Residue changes in a minibinder modelled against a CARD domain-containing protein

The binder is modelled against a mostly helical surface of a CARD domain-containing protein, where acidic side chains sit among hydrophobic and polar ones, with a few loop residues at the edge. The target chain shown may be one domain of the full protein.

Target sequence: MDQRARSYLLQNRQALESDIKTSYIMDHMIADDTLTVMEEEKVKAQTTQKERAAMLLKLIIAKDNYAYISFYNALQQEGYKDLAALLQDGLPIISPSNKNNSEDGITSYG

The helical part of this surface includes Tyr24, Asp27, His28, Ile30, Ala31, Asp32, Val37, Met38, Glu40, Lys44, Asn73, Gln77, Glu78 and Lys81; the loops add Asp33, Gly105, Thr107 and Tyr109. The binder is an 81-residue minibinder with two helices joined by a short glycine-containing turn.

Starting binder sequence: QQQQQARIEAALRILQEARRILQQIYQAIQQQINEAEARIAEGGDEEAEEEVARLKILERIVLILFRIIRIEIYKAEAQLQ

Predicted complex (target, then binder):
């Protein structure tokens, strides 16, 4: 993950951990192949909402730039628009000819 | 034994095809929600807000089906070990 994107997650970690409910967020990230079933189980194994959010952020930070975008999309879709706004300037720059266009087409066959 | 393995492999192919179809439906729902929310931001009316509410219900159903399919794929893959 780009250092800028990682910094935005870390700077806003307390707000993200205090406010998000991870279950519906993870549903979106699993649907776009960002999160695995085993990773979801690690998050669900935590006992409090804050601990589940902290585990989810830990998993995301260890991933690539597309995980940042997937998390940002999930926040917007689940109504966390103020939190998504905090992350907007950290969005990685991905050219239209990269993963979004050509690799998504190839991955769709799998 | 080989017959049972072939049955599991055939079920796995069906499950993975179902997963691909659900991904297409999910992407279409996401696009429709984004378009309706853009209309709301431009001064949309009650109809656009009601459309988003209905699409969110449909999206939730599709995500539940995703969870079911994902679990069945995991079980089938484990049986092939």
């Amino acid at each position: 993950m780009d250092q800028r994107a990682r910094s935005y997650l870390l700077q806003n970690r307390q707000a993200l951990e205090s406010d998000i409910k991870t279950s519906y967020i993870m549903d979106h990230m699993i649907a776009d192949d960002t999160l695995t079933v085993m990773e979801e189980e690690k998050v669900k194994a935590q006992t409090t909402q804050k601990e589940r959010a902290a585990m989810l952020l830990k998993l995301i930070i260890a991933k690539d730039n597309y995980a940042y975008i997937s998390f940002y999309n999930a926040l917007q879709q689940e109504g966390y628009k103020d939190l998504a706004a905090l992350l907007q300037d950290g969005l990685p720059i991905i050219s239209p000819s990269n993963k979004n266009n050509s690799e998504d087409g190839i991955t769709s066959y799998g | 034994q080989q017959q049972q393995q072939a049955r599991i492999e055939a079920a796995l192919r069906i499950l993975q095809e179902a997963r691909r179809i659900l991904q297409q439906i999910y992407q279409a729902i996401q696009q429709q929600i984004n378009e309706a929310e853009a209309r709301i931001a431009e001064g949309g009316d009650e109809e656009a807000e009601e459309e988003v509410a209905r699409l969110k219900i449909l999206e939730r159903i599709v995500l539940i089906l995703f969870r079911i399919i994902r679990i069945e794929i995991y079980k089938a893959e484990a049986q092939l070990q």

Structures and binding changes alike are computed, the latter from a structure prediction model's own judgement of each interface, and nothing here is measured. Each variant is compared with the reference, the best design so far. The starting design is the first reference, and its placement on the target is not predicted with confidence, so its contacts cannot be described.

The first variant carries two mutations, Gln30 to Arg in helix 1 and Arg60 to Phe in helix 2. What the old residues touch is unknown. In terms of predicted binding, the pair is neither a gain nor a loss relative to the reference, which stays in place. The new side chains have no reliable contacts either, so the result has no structural explanation.

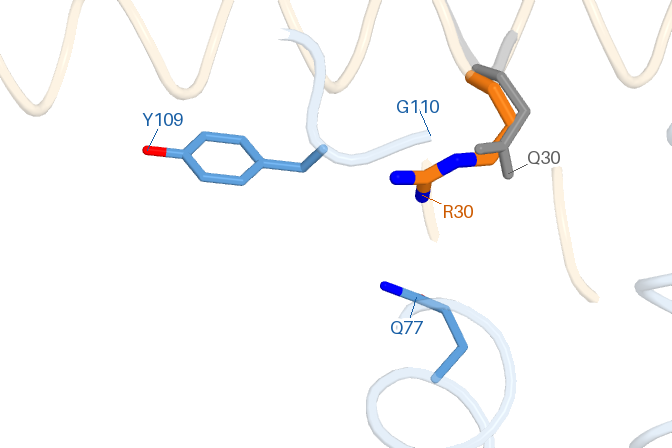
Close-up of Gln30 to Arg near target Gln77, Tyr109 and Gly110, with the old side chain in gray, the new one in orange and the target's residues in blue. Each close-up shows one of several predicted models, with close polar atoms joined by dashes; the text counts only contacts that most of the models share.

The next variant changes two helix 2 arginines, Arg60 to His and Arg67 to His, again from a reference without dependable contacts. As a set, these substitutions are predicted to underperform the reference, which is kept. No contacts can be assigned afterwards. Histidine usually carries less positive charge than arginine, which may matter beside an acidic surface, but this remains a guess.

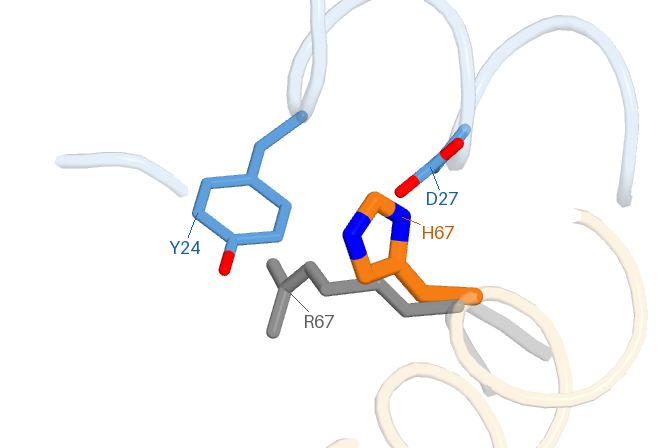
Close-up of Arg67 to His with target Tyr24 and Asp27.

Two helix 1 mutations follow, Gln23 to Lys and Gln30 to Val; neither glutamine has a known partner. Against the reference, the double variant is modelled as stronger, and it becomes the new reference. The placement is now clear enough to read: Lys23 lies against target Asp33 and forms a salt bridge with it, while Val30 only grazes Asn73 and Gln77. The pairing of opposite charges at Lys23 is a plausible contributor, though the two mutations are not separated.

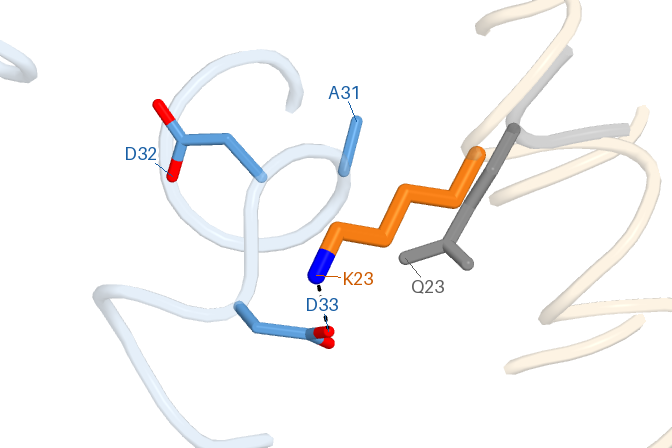
Close-up of Gln23 to Lys with target Ala31, Asp32 and Asp33.

Arg70 to His and Tyr74 to Leu are tested together in helix 2. In the reference, Arg70 rests on target Ile30 and Tyr74 on Met38. The predicted affinity shows a loss, and the reference is unchanged. The variant's own contacts cannot be assigned with confidence. Leucine lacks tyrosine's aromatic ring, which may weaken the contact with Met38, but the share of each mutation is unresolved.

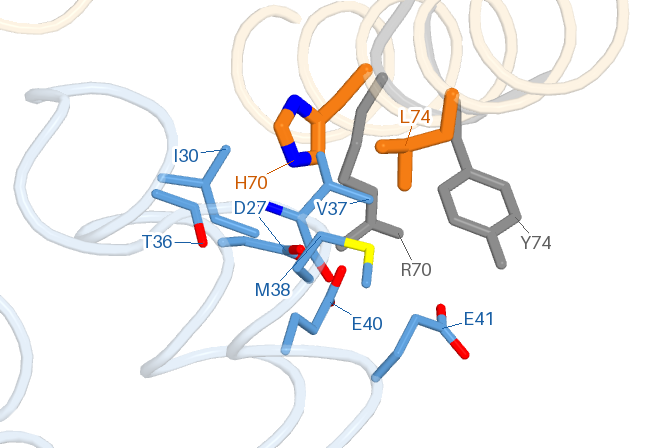
Close-up of Arg70 to His and Tyr74 to Leu with target Ile30, Val37 and Met38 among the residues drawn.

The next variant combines Lys56 to Arg with Leu63 to Ala, both in helix 2. The Lys56 side chain hydrogen-bonds to Gln77, at both its backbone and its side chain, and Leu63 packs against Asp27 and His28. In terms of predicted binding, this pair is a large step backward from the reference, which is retained. No reliable contacts remain at either position. Alanine is probably too small to fill the space leucine occupies, although the arginine mutation may also contribute.

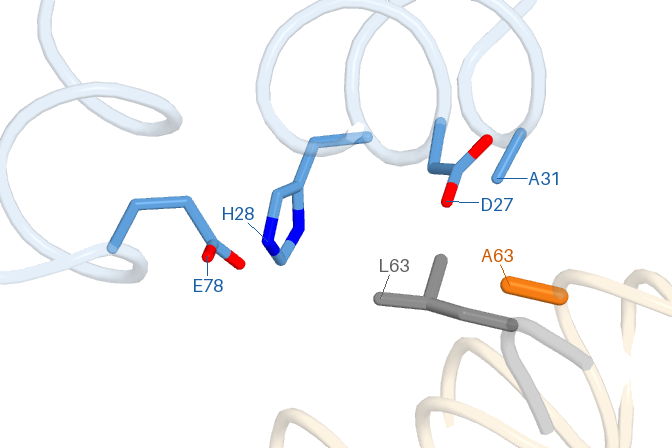
Close-up of Leu63 to Ala with target Asp27, His28, Ala31 and Glu78.

Glu59 to Gln is a single mutation in helix 2, at a residue that packs against target His28. On its own, this substitution is predicted to outperform the reference, and it is carried forward. Gln59 keeps the contact with His28 and adds a hydrogen bond to Gln77, against which Val30 now also packs. A neutral amide appears to suit the amide of Gln77 better than a charged carboxylate does.

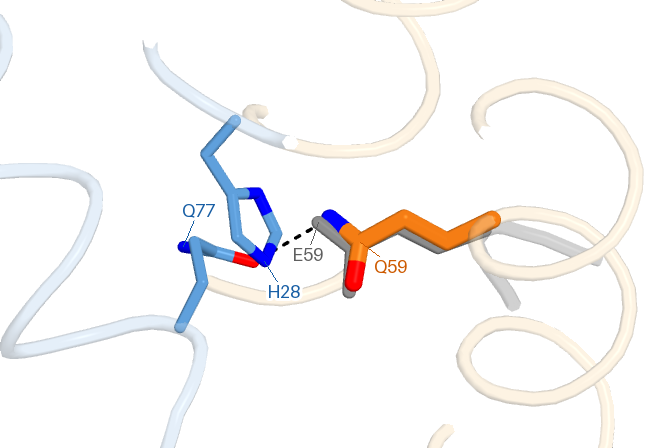
Close-up of Glu59 to Gln with target His28 and Gln77.

Asn34 to Asp, in helix 1, alters a residue that hydrogen-bonds to the same target glutamine, Gln77. Against the reference, the variant is modelled as weaker, so Asn34 stays. Asp34 makes only marginal contact with Gln77. The likely reason is the exchange of a neutral amide for a negative charge beside an uncharged partner.

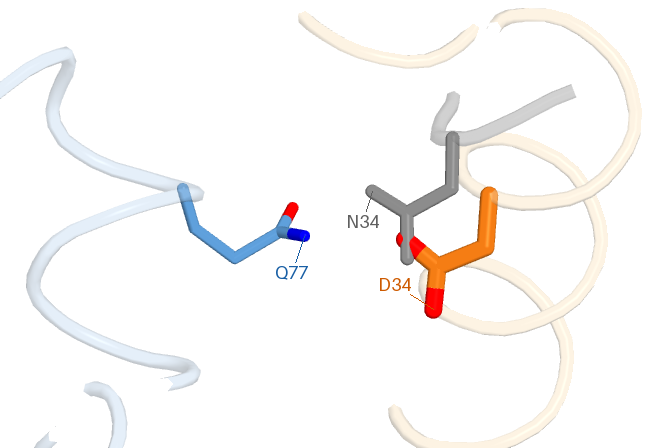
Close-up of Asn34 to Asp with target Gln77.

Glu37 to Met in helix 1 is joined with Lys56 to Glu in helix 2. Glu37 forms a salt bridge with target Lys81, and the Lys56 side chain hydrogen-bonds to the backbone of Gln77. The predicted affinity shows a large loss, and neither mutation is kept. Contacts at both positions become uncertain. Methionine cannot form a salt bridge with Lys81, which may explain part of the loss; the charge reversal at position 56 cannot be judged separately.

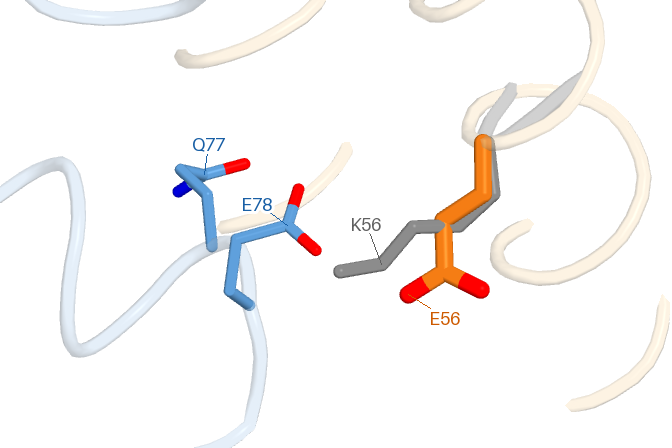
Close-up of Lys56 to Glu with target Gln77 and Glu78.

The following variant pairs Val30 to Tyr with Lys56 to Gln. Val30 packs against target Gln77, whose backbone also receives the Lys56 side-chain hydrogen bond. In terms of predicted binding, the pair is a large step backward from the reference, which stands. Neither new residue has a dependable contact. Tyrosine is much bulkier than valine and may not fit, but the loss of the lysine is an equally open explanation.

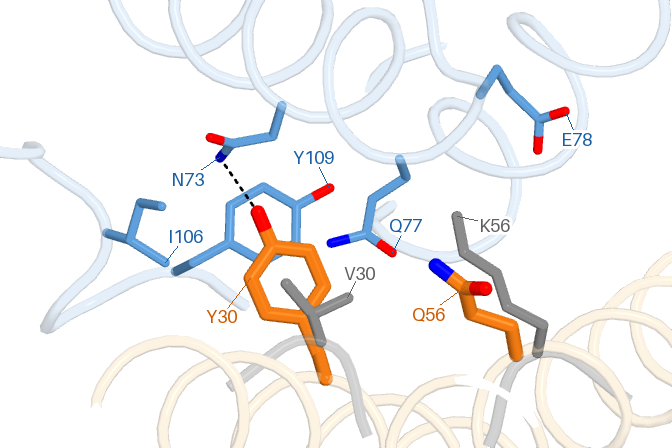
Close-up of Val30 to Tyr and Lys56 to Gln with target Asn73, Gln77 and Tyr109 among the residues drawn.

Leu63 to His and Arg70 to Lys come next. Leu63 packs against target Asp27 and His28, and Arg70 against Ile30 and Val37. As a set, these substitutions are predicted to fall far short of the reference, which is kept. Yet His63 retains both neighbours and its side chain hydrogen-bonds to the backbone of Asp27, while Lys70 contacts Ile30, including its backbone, and forms a salt bridge with Asp33. The binder also shifts, and Tyr26 loses its hydrogen bond to Asn73. These local contacts do not account for so large a drop.

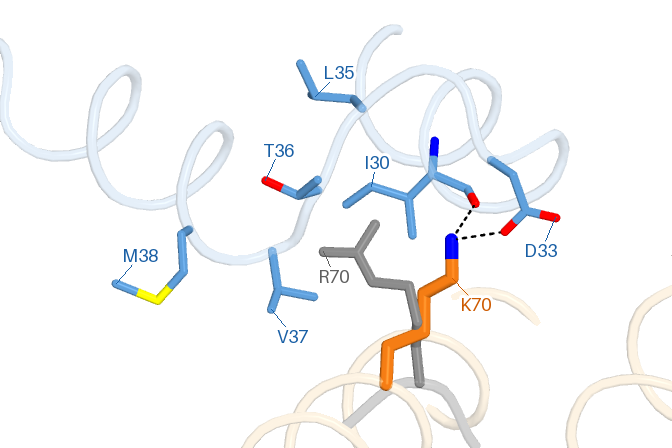
Close-up of Arg70 to Lys with target Ile30, Asp33 and Val37 among the residues drawn.

In helix 1, Tyr26 to His is combined with Val30 to Ser. Tyr26 hydrogen-bonds to target His28 and Asn73 and packs against His28 and Ala31; Val30 packs against Gln77. Against the reference, the double variant is modelled as weaker, and the reference holds. His26 keeps the hydrogen bond to His28 and the contact with Ala31 but loses Asn73, while Ser30 still rests on Gln77. The shorter reach of histidine is a reasonable inference, with the effect of serine unresolved.

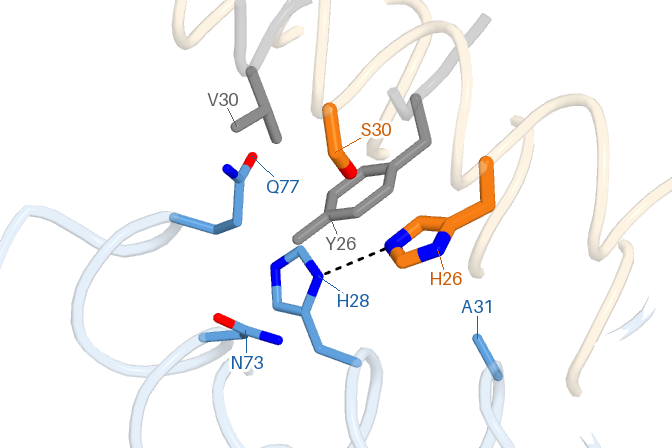
Close-up of Tyr26 to His and Val30 to Ser with target His28, Ala31, Asn73 and Gln77.

Lys23 to Glu and Tyr26 to Gln also fall in helix 1. Lys23 contacts target Asp32 and Tyr109 and forms a salt bridge with Asp33; Tyr26 has the contacts just described. The predicted affinity shows a loss, and both original residues remain. Glu23 finds no stable partner, and Gln26 scarcely reaches His28. The binder shifts, bringing Arg70 to Asp33 and to the backbone of Ile30 and Ala31, but Lys56 loses its hydrogen bond. Glutamate's negative charge is probably unwelcome near Asp32 and Asp33, though the tyrosine is lost as well.

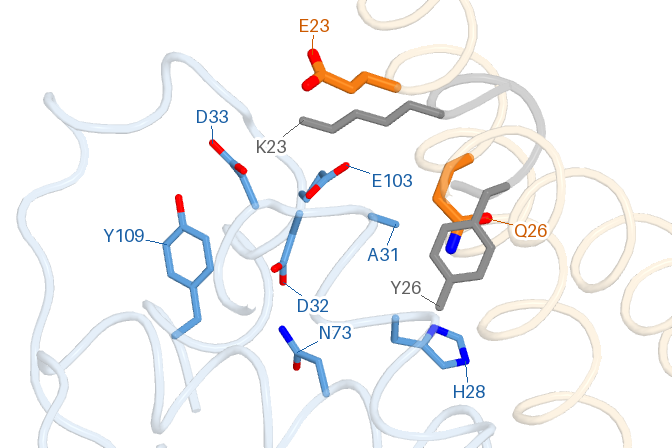
Close-up of Tyr26 to Gln and Lys23 to Glu with target His28, Asp32, Asp33 and Asn73 among the residues drawn.

Arg19 to Val alters a helix 1 residue at the fringe of the interface, only just within reach of target Asp33. In terms of predicted binding, the mutation is neither a gain nor a loss relative to the reference, which does not change. Val19 has no lasting contact. The binder shifts so that Arg70 forms a salt bridge with Asp33 and hydrogen-bonds to the backbone of Ile30 and Ala31, while giving up Val37. Arg19 probably has little contact to lose here.

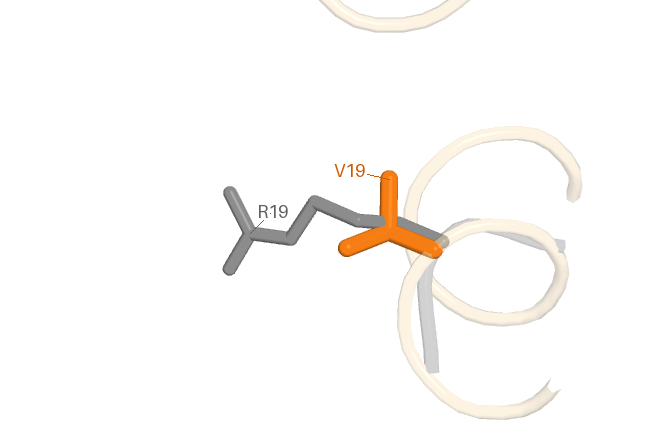
Close-up of Arg19 to Val, with no target residue close enough to be drawn.

Leu63 to Phe and Phe66 to Ser are introduced together in helix 2. Leu63 packs against target Asp27 and His28, and Phe66 against Ala31. As a set, these substitutions are predicted to outperform the reference by a wide margin, and they define the new reference. Phe63 covers Asp27, His28 and Ala31, whereas Ser66 has only slight contact with Ala31. Arg19 now packs against Asp33, and Arg67 against Asp27 and Ile30, although Lys23 loses its salt bridge. The larger aromatic ring at position 63 may fill the surface better, but the pair is not separated.

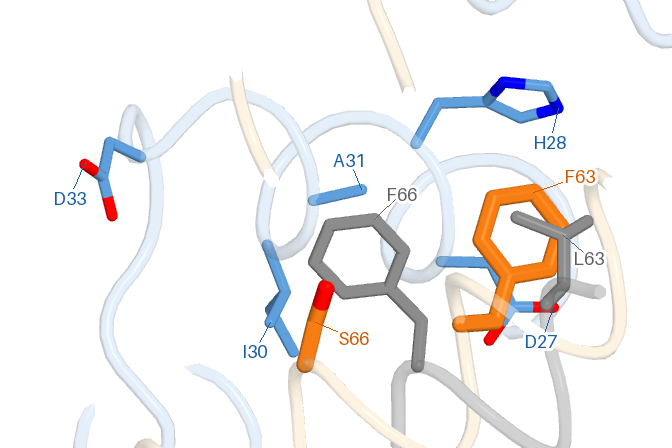
Close-up of Leu63 to Phe and Phe66 to Ser with target Asp27, His28, Ile30, Ala31 and Asp33.

Tyr74 to His is made alone, at the helix 2 residue that packs against target Met38. Against the reference, the variant is modelled as equivalent, and Tyr74 is retained. His74 still packs against Met38. Arg67, however, leaves Asp27 and Ile30 and comes near the like-charged Lys44. Both residues at position 74 are aromatic, which may be why the exchange is tolerated.

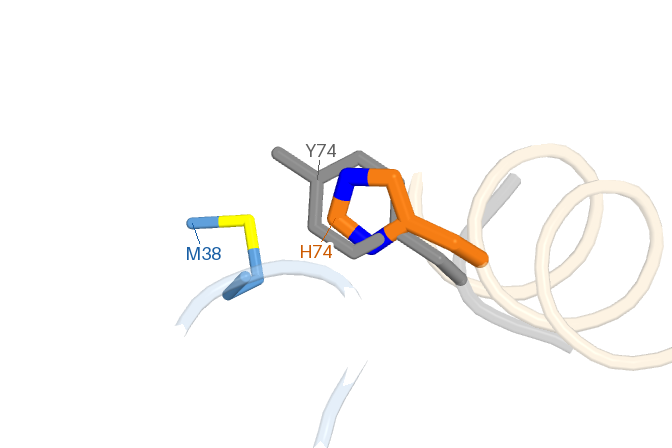
Close-up of Tyr74 to His with target Met38.

Arg70 to His is now made without any change at Tyr74. Arg70 forms a salt bridge with target Asp33, packs against it, and hydrogen-bonds to the backbone of Ile30. The predicted affinity shows a gain, and the mutation is adopted. His70 keeps the backbone hydrogen bond, packs against Ile30 and hydrogen-bonds to Asp33. Elsewhere, Gln27 and Val30 gain contact with Tyr109, while Arg67 loses Asp27 and Ile30. The smaller histidine may allow a closer fit while remaining polar enough for Asp33.

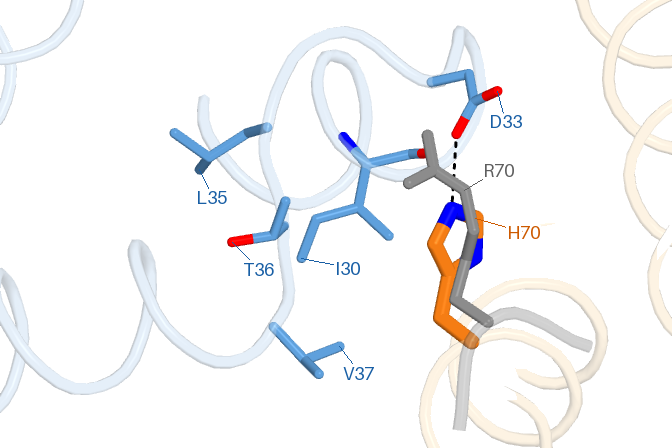
Close-up of Arg70 to His with target Ile30, Asp33 and Val37 among the residues drawn.

This last variant is the best design overall, predicted to be far better than the starting one. It carries Gln23 to Lys, Gln30 to Val, Glu59 to Gln, Leu63 to Phe, Phe66 to Ser and Arg70 to His.

Final binder sequence: QQQQQARIEAALRILQEARRILKQIYQAIVQQINEAEARIAEGGDEEAEEEVARLKILQRIVFILSRIIHIEIYKAEAQLQ

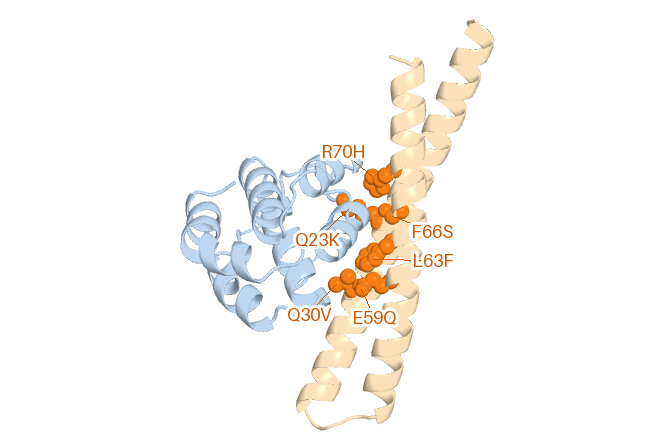
The whole final complex, with the target in pale blue, the binder in pale orange and the side chains that differ from the start as orange spheres.

The predictions favor a binder that matches each part of this surface with a different kind of side chain. At the centre, position 63 favors a large hydrophobic residue against Asp27, His28 and Ala31: phenylalanine arrives with a large gain, alanine and histidine with large losses, though always alongside another mutation. Position 26 favors tyrosine, which reaches His28 and Asn73; both replacements accompany losses. Position 30 favors compact valine, with the evidence against tyrosine and serine likewise coming from pairs.

Around Gln77, neutral amides are favored at positions 34 and 59, where single mutations give the clearest evidence. Near Asp32 and Asp33, lysine at position 23 looks preferable to glutamate, and histidine at position 70 improves on arginine in the later design, although it accompanies a loss when Tyr74 becomes leucine. Position 74 accepts tyrosine or histidine against Met38.

Charge should complement the target: in the final model Arg19 pairs with Asp33, Glu37 with Lys81, Arg60 with Glu78, and Arg67 with Asp27 and Glu40. Replacing Lys56 coincides with a large loss each time, but never alone, and the final model shows no confident contact there. What the predictions advise against is negative charge facing Asp32 and Asp33 or beside Gln77, and a small or polar residue at position 63.